# A helical minibinder against archaeal ScpB

The starting design is a 68-residue minibinder that lays its third helix across a largely helical surface of archaeal ScpB, a subunit of the SMC-Scp complex. Its first and second helices flank that contact, adding packing and salt bridges. All structures and binding outcomes described here are computed, not measured.

Target sequence: MNSERIIEAELFSAAKPVTVTDLQTASGLDARTIRSALKKLMDEYNESERAIEIAKMGPRYAMQVKKDFSKEAGRLANLKIPKDVLKTASLIAYYQPVLQSKMFDLIGNRIYDDVKELIDLGLVKAKPKRKSVELTTTKKFIETFGIDARSRGDVKAWLEERITKMTGKAPR

Starting binder: SDNLTKEEFTEQSEDLIKLALKKLEPIKDTYTKDELVDIGFDIAEEYGDNNRVIRLVKMFLIIKILNN

Co-folded model of the target and the binder:
Amino acid sequence: MNSERIIEAELFSAAKPVTVTDLQTASGLDARTIRSALKKLMDEYNESERAIEIAKMGPRYAMQVKKDFSKEAGRLANLKIPKDVLKTASLIAYYQPVLQSKMFDLIGNRIYDDVKELIDLGLVKAKPKRKSVELTTTKKFIETFGIDARSRGDVKAWLEERITKMTGKAPR
Amino acid sequence: SDNLTKEEFTEQSEDLIKLALKKLEPIKDTYTKDELVDIGFDIAEEYGDNNRVIRLVKMFLIIKILNN
Repeated sequence: MNSERIIEAELFSAAKPVTVTDLQTASGLDARTIRSALKKLMDEYNESERAIEIAKMGPRYAMQVKKDFSKEAGRLANLKIPKDVLKTASLIAYYQPVLQSKMFDLIGNRIYDDVKELIDLGLVKAKPKRKSVELTTTKKFIETFGIDARSRGDVKAWLEERITKMTGKAPR
Repeated sequence: SDNLTKEEFTEQSEDLIKLALKKLEPIKDTYTKDELVDIGFDIAEEYGDNNRVIRLVKMFLIIKILNN
């Protein structure tokens, strides 16, 4: 059985990171076979001279370019989050849950276009709240940034801990 | 291996953060906060090797510089 090749092809064809359940639906293989194939593929790609790796992002797997080749690959790909959008996303992640009206106080009217872009990228969600919207980060945000957290409450706490650690300031 | 474990990702991100903060400290009063973020991005891209690490470090620098 060529289960490794089937899973490899599905990872290559996927437009986004995929779970074992997604791979089961696409392949018809059982989860144990898929997990074994994923482990073998990850080991194979990590030990190879190929430019491609298989990365695990929480429960999801993605085929992507290895770091040694990310600059070369990036020359052809327009996959980066624009700088100003990344600034907005980072502030939302730190202050979440946060009203869009409060974000306007921080960064001005660019918040409206930036939030639209972030929703389109699947990194932020907005819920109506009184006369504004409430902004929070999504699970895709956590996966995209490699944050060691299971929920958005954990994201804020994680960021605060990192800032305290890296600035050398002791809690008071 | 280029397939980062959780521990490798944390270590690489912390090392890059420390490097960026060290390079930004002597110029922190010369530039605006927005300019320091831009310079910090350039540092992260120059010295970072992994796109996920670079992205996280950029997020950290934004928060540290703009809002502390």

On binder helix 3, Met59, Phe60, Ile62 and Ile63 meet a mostly nonpolar surface that includes the target's Leu86, Tyr94, Phe145, Leu159 and Ile163. Helix 1 runs past the target's Asp148 and Met166, while helix 2 faces its Lys83 and Lys87. Each design is made from the best one so far, its parent, and every change is to the binder.

## The end of helix 3

The first design changes asparagine 67 to valine and is predicted to outperform its parent. The asparagine packs against the target's Tyr95 and hydrogen bonds to it. Valine gives up that bond but touches both Tyr94 and Tyr95, suggesting that a compact nonpolar group suits these rings. Nearby, binder Ile63 trades target Leu159 for Leu91. Val67 is carried forward.

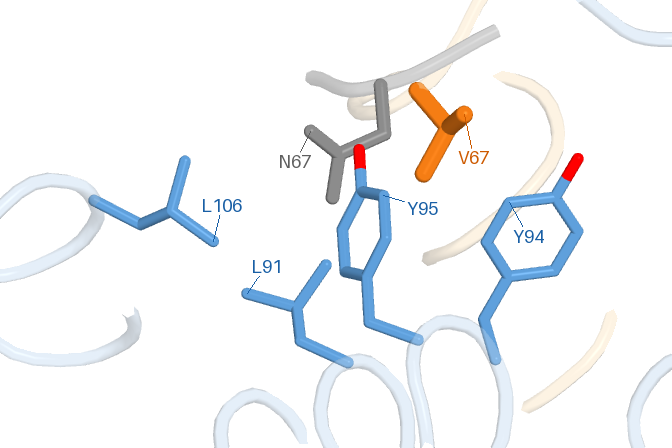
Asparagine 67 to valine, with the old side chain in gray, the new one in orange, and target residues including Tyr94 and Tyr95 in blue. Dashes in these pictures mark polar contacts in a single prediction; the text follows the consensus of the predictions, so the two can differ.

When valine 67 to leucine and asparagine 68 to isoleucine are set together against the parent, predicted binding is inferior. Leu67 keeps both target tyrosines and reaches Leu91, which binder Ile63 lets go. Ile68 rests on target Ile163, where the asparagine only grazed the surface. The added packing does not explain the loss, and either change could be responsible. Neither is kept.

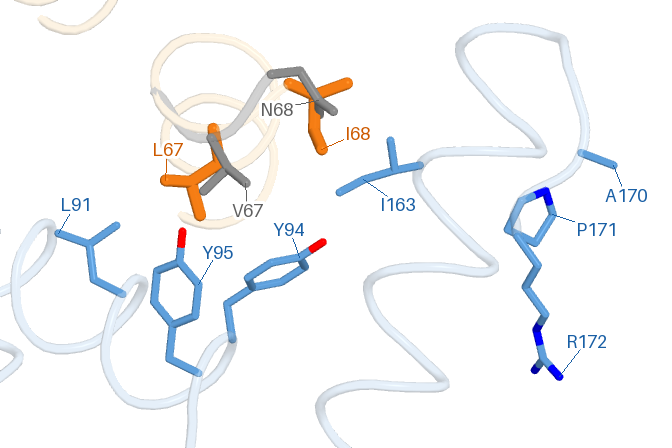
Valine 67 to leucine and asparagine 68 to isoleucine, near target Leu91, Tyr94, Tyr95 and Ile163.

## The charged residues of helix 1

Changing lysine 6 to arginine does essentially nothing to predicted binding. The lysine forms a salt bridge with target Asp148 but also lies near the target's positive Arg150, whereas the arginine hardly reaches Asp148. Losing an attraction and a repulsion together may even out. Lys6 stays.

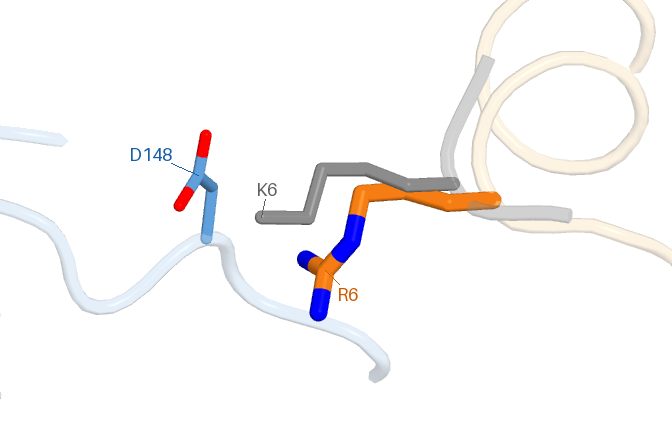
Lysine 6 to arginine, beside target Asp148.

With glutamate 14 changed to lysine, the design is predicted to underperform the parent. Both side chains lie against target Met166, but the salt bridge to target Lys165 is gone. A positive charge is probably unwelcome beside this basic patch, and Glu14 is retained.

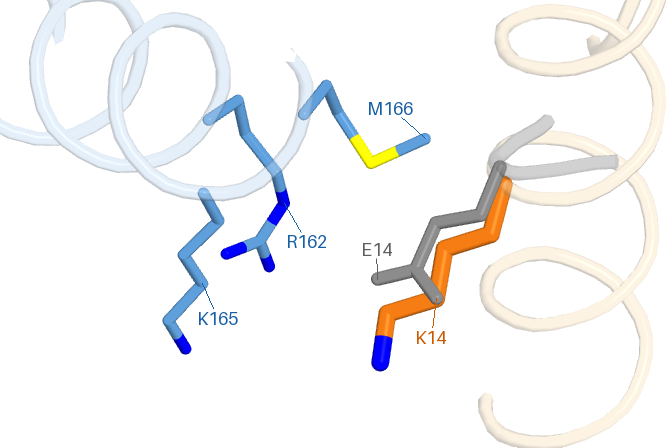
Glutamate 14 to lysine, with target Arg162, Lys165 and Met166.

## The central face and its flanks

The design combining isoleucine 62 to glutamine with isoleucine 63 to lysine is far inferior in computed binding. In the parent, Ile62 covers target Leu86, Lys87 and Ser90, and Ile63 sits among target Ser90, Leu91, Tyr94 and Ile163. The variant cannot be placed reliably, so its contacts are unknown. Burying a charge among those nonpolar groups would plausibly be costly, though the two changes cannot be separated. The parent stands.

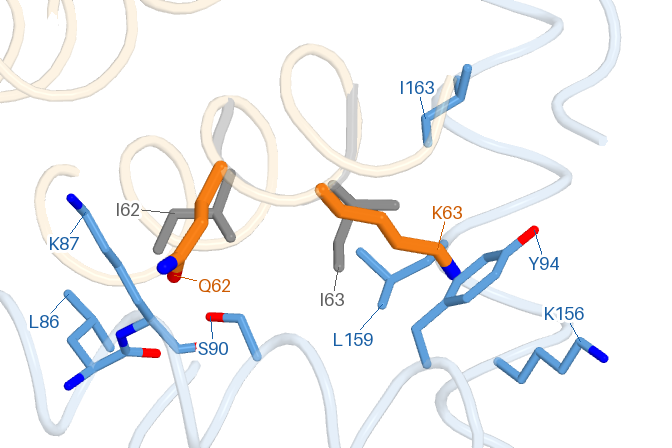
Isoleucine 62 to glutamine and isoleucine 63 to lysine, laid onto the parent's pose near target Leu86, Ser90, Tyr94 and Ile163.

Changing isoleucine 17 to phenylalanine improves predicted binding. The isoleucine touches only target Met166, while the ring extends to Thr167. Helix 3 adjusts too: binder Phe60 gains target Trp158 and Leu159, and binder Ile63 exchanges target Ser90 and Leu91 for Leu159. The benefit may come from both the ring's reach and this repacking. Phe17 joins the parent.

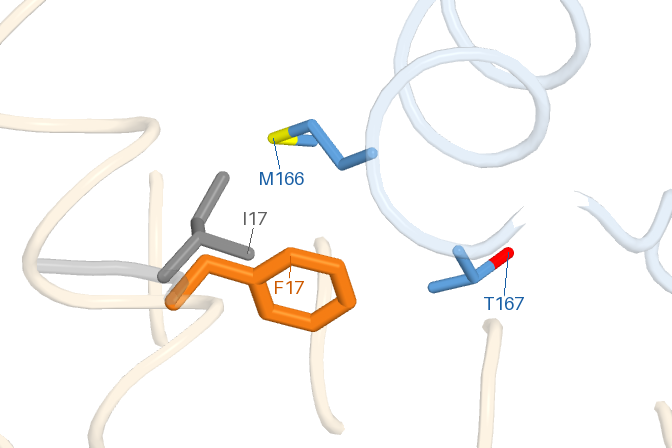
Isoleucine 17 to phenylalanine, beside target Met166 and Thr167.

Phenylalanine 17 to tryptophan, paired with phenylalanine 41 to glutamate, is predicted to underperform by a wide margin. The binder shifts, and Trp17 meets target Ile163 instead of Met166 and Thr167. Glu41 finds no stable partner, where the phenylalanine lay on target Lys83 and Leu86. Other losses include the salt bridge between binder Glu14 and target Arg162. Excess bulk at 17, lost packing at 41, or both could be the cause, and the pair is dropped.

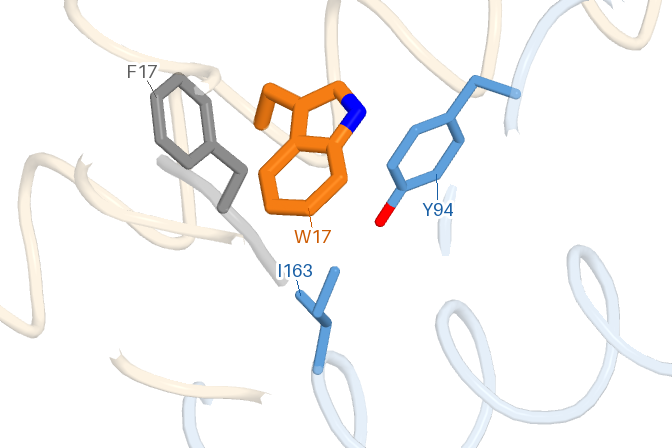
Phenylalanine 17 to tryptophan, with the parent laid onto the new pose near target Tyr94 and Ile163.

Set against the parent, phenylalanine 60 to leucine gives far inferior predicted binding. The ring spans the target's Trp158, Leu159, Arg162, Ile163 and Met166. With leucine the binder sits differently, and this side chain ends up on target Ser90 and Tyr94. The broad aromatic surface seems to anchor the pose in a way the smaller leucine cannot. Phe60 stays.

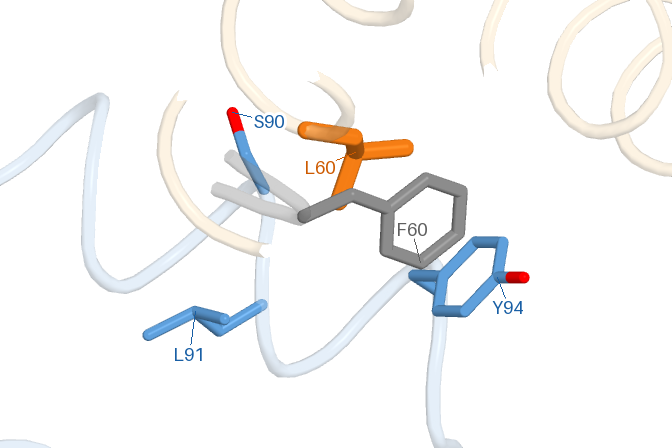
Phenylalanine 60 to leucine, with the parent laid onto the new pose near target Ser90, Leu91 and Tyr94.

Changing glutamate 14 to phenylalanine sharply reduces predicted binding. The ring still touches target Met166, but the salt bridge to target Arg162 disappears, the binder moves, and its Val67 leaves target Pro171. Like lysine, phenylalanine offers no oxygen to the basic patch, and its bulk may compound the problem. It is not kept.

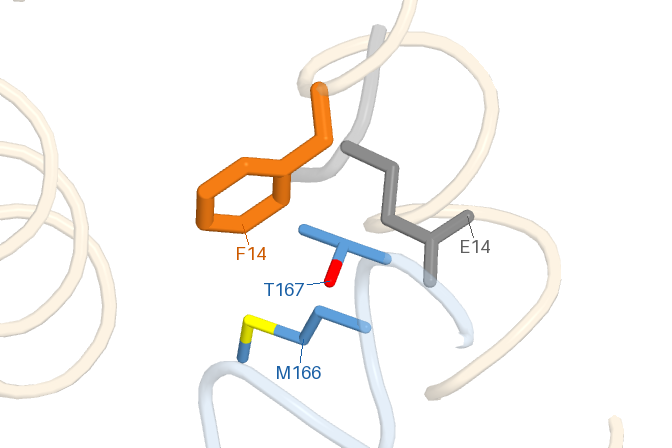
Glutamate 14 to phenylalanine, with the parent laid onto the new pose near target Met166 and Thr167.

## Along helix 3

The design carrying asparagine 51 to proline and isoleucine 62 to threonine is predicted to outperform the parent. Pro51 gives up the asparagine's contact with target Asn78 and makes no lasting replacement. Thr62 keeps target Lys87 and Ser90 while trading Leu86 for Leu91. Binder Phe41, Ile63 and Lys64 also gain target Lys87, Ser90 and Ile163, respectively. Proline may steady the start of the helix, or the smaller threonine may let it settle, but neither can be credited alone. Both are carried forward.

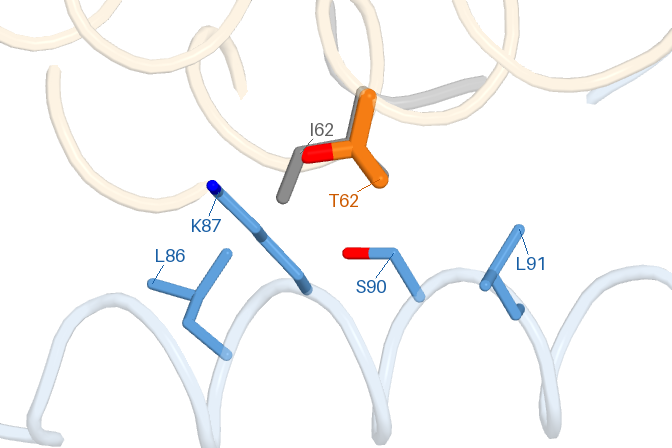
Isoleucine 62 to threonine, among target Leu86, Lys87, Ser90 and Leu91.

With glutamate 14 to serine and isoleucine 63 to valine, predicted binding is indistinguishable from the parent's. Ser14 loses the salt bridges to target Arg162 and Lys165 but stays on Met166 and hydrogen bonds to Arg162, as binder Ser13 now does. Those bonds may compensate for the missing charge. Val63 loses only target Leu159. The parent is unchanged.

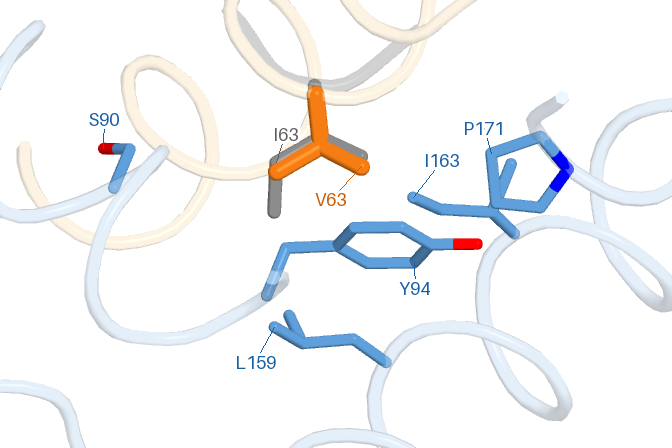
Isoleucine 63 to valine in the paired design, with target Ser90, Tyr94, Leu159 and Ile163.

Changing isoleucine 63 to phenylalanine greatly reduces predicted binding. The ring keeps most of the isoleucine's partners, exchanging target Ser90 for Glu160. However, binder Thr62 and Leu66 both lose target Leu91, and binder Lys64 loses target Ile163. The ring appears to prop its neighbours off the surface, despite gains elsewhere such as a salt bridge from binder Asp42 to target Lys83. Ile63 remains.

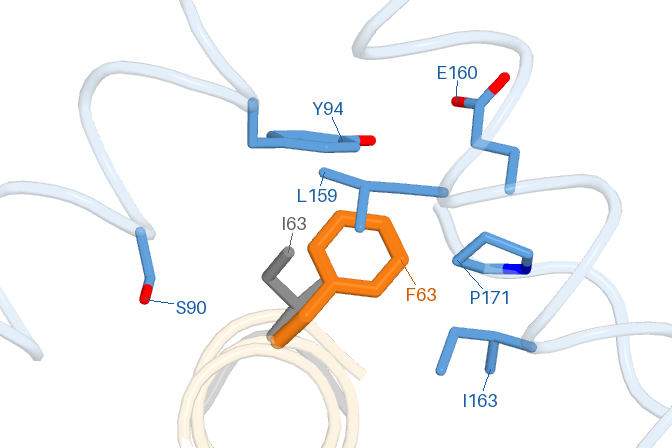
Isoleucine 63 to phenylalanine, among target Tyr94, Leu159, Glu160 and Ile163.

The arginine 52 to tyrosine design is predicted to match the parent. The arginine only brushes target Gly146, while the tyrosine lies against target Arg75, and binder Ser13 gains a hydrogen bond to target Arg162. These additions apparently count for little, and Arg52 stays.

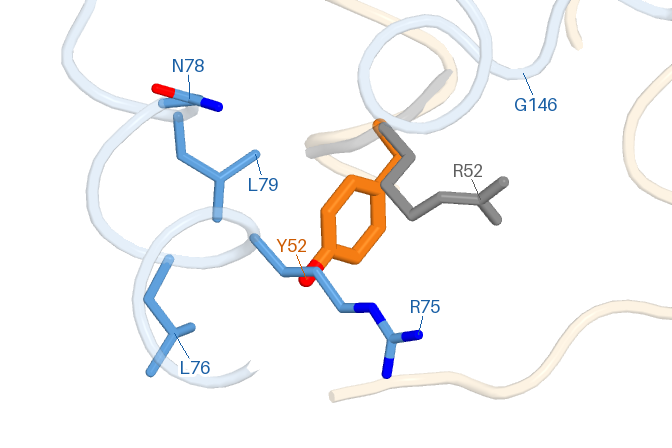
Arginine 52 to tyrosine, near target Arg75, Asn78 and Gly146.

Taken alone, isoleucine 63 to valine is indistinguishable from the parent in computed binding. Valine again loses target Leu159 while holding Ser90, Tyr94, Ile163 and Pro171, so isoleucine's extra carbon seems dispensable. This also suggests that Ser14 is roughly neutral in the earlier pair. The parent keeps Ile63.

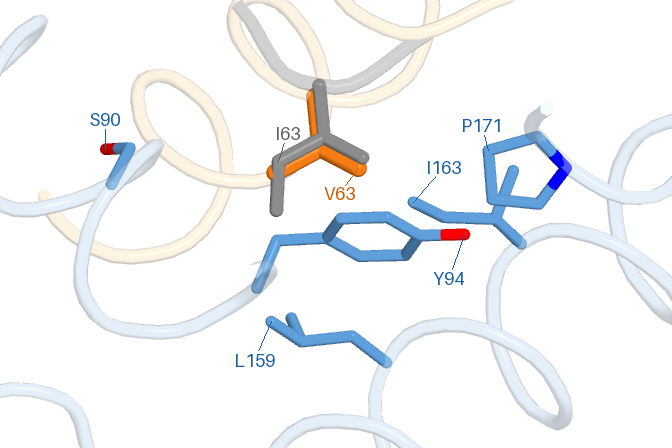
Isoleucine 63 to valine alone, with target Ser90, Tyr94, Leu159, Ile163 and Pro171.

## The rim of the interface

Changing valine 67 to phenylalanine reduces predicted binding. The ring keeps the valine's contacts with target Tyr94, Tyr95, Pro171 and Arg172, and the residue adds Leu91 and a backbone hydrogen bond to Arg172. Yet binder Thr62 loses target Leu91. As in the Leu67 design, a larger residue reaches Leu91 while helix 3 loses a contact there, which may reflect crowding. Val67 is retained.

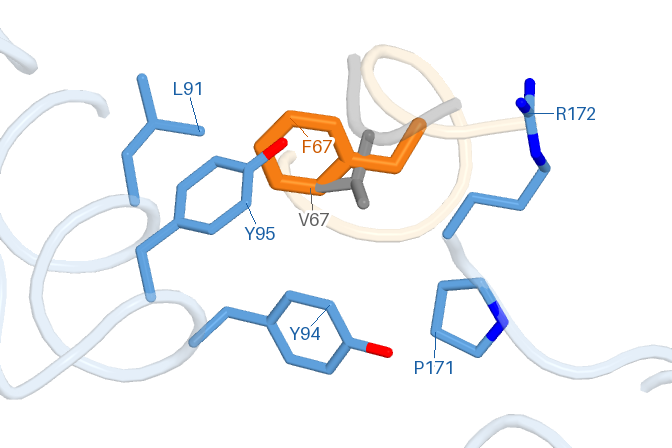
Valine 67 to phenylalanine, among target Leu91, Tyr94, Tyr95, Pro171 and Arg172.

With lysine 18 changed to threonine, the design is expected to match the parent. The lysine leans on target Met166, while threonine makes no consistent contact. Binder Glu14, Phe17 and Phe60 already cover that methionine, which may be why the loss matters so little. Lys18 stays.

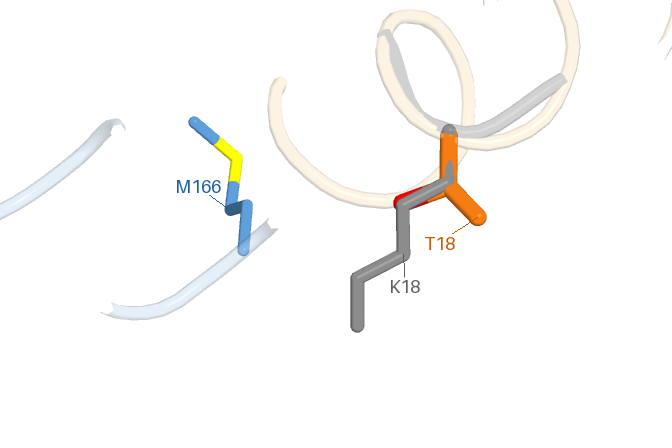
Lysine 18 to threonine, beside target Met166.

## The whole interface

The best design carries Phe17, Pro51, Thr62 and Val67. Its predicted binding ranks far above that of the start, and its interface is modelled with confidence.

Final binder: SDNLTKEEFTEQSEDLFKLALKKLEPIKDTYTKDELVDIGFDIAEEYGDNPRVIRLVKMFLTIKILVN

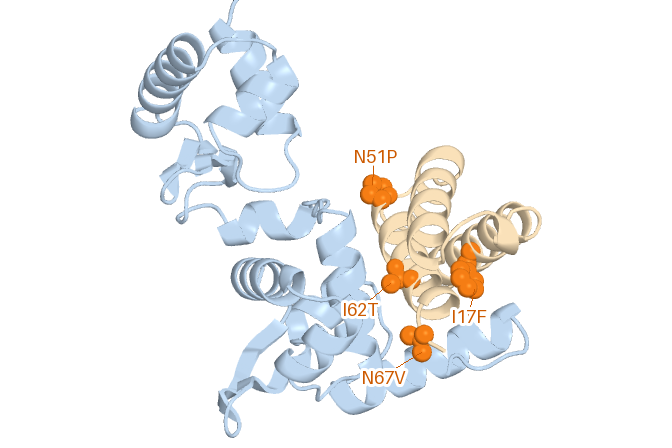
The final complex, with the target in pale blue, the binder in pale orange and the side chains that differ from the start as orange spheres.

Against ScpB, the predictions favor a closely fitted, mostly nonpolar face on helix 3. Binder Phe60 lies along the target helix from Trp158 to Met166, supported by phenylalanine at binder position 17. Position 63 does best with isoleucine or valine, and position 67 with a compact valine against the target's tyrosines. Binder Thr62 and Pro51 are favored as a pair. Binder Arg55, Met59 and Asp38 also engage the target, though none was varied.

Around this core, the predictions favor glutamate at binder position 14, with serine apparently tolerated, to meet target Arg162. The changes tried at binder positions 6, 18 and 52 matter little. The predictions argue against lysine or phenylalanine at 14, leucine at 60, and phenylalanine at 63 or 67, and against the pairs Gln62 with Lys63, Trp17 with Glu41, and Leu67 with Ile68.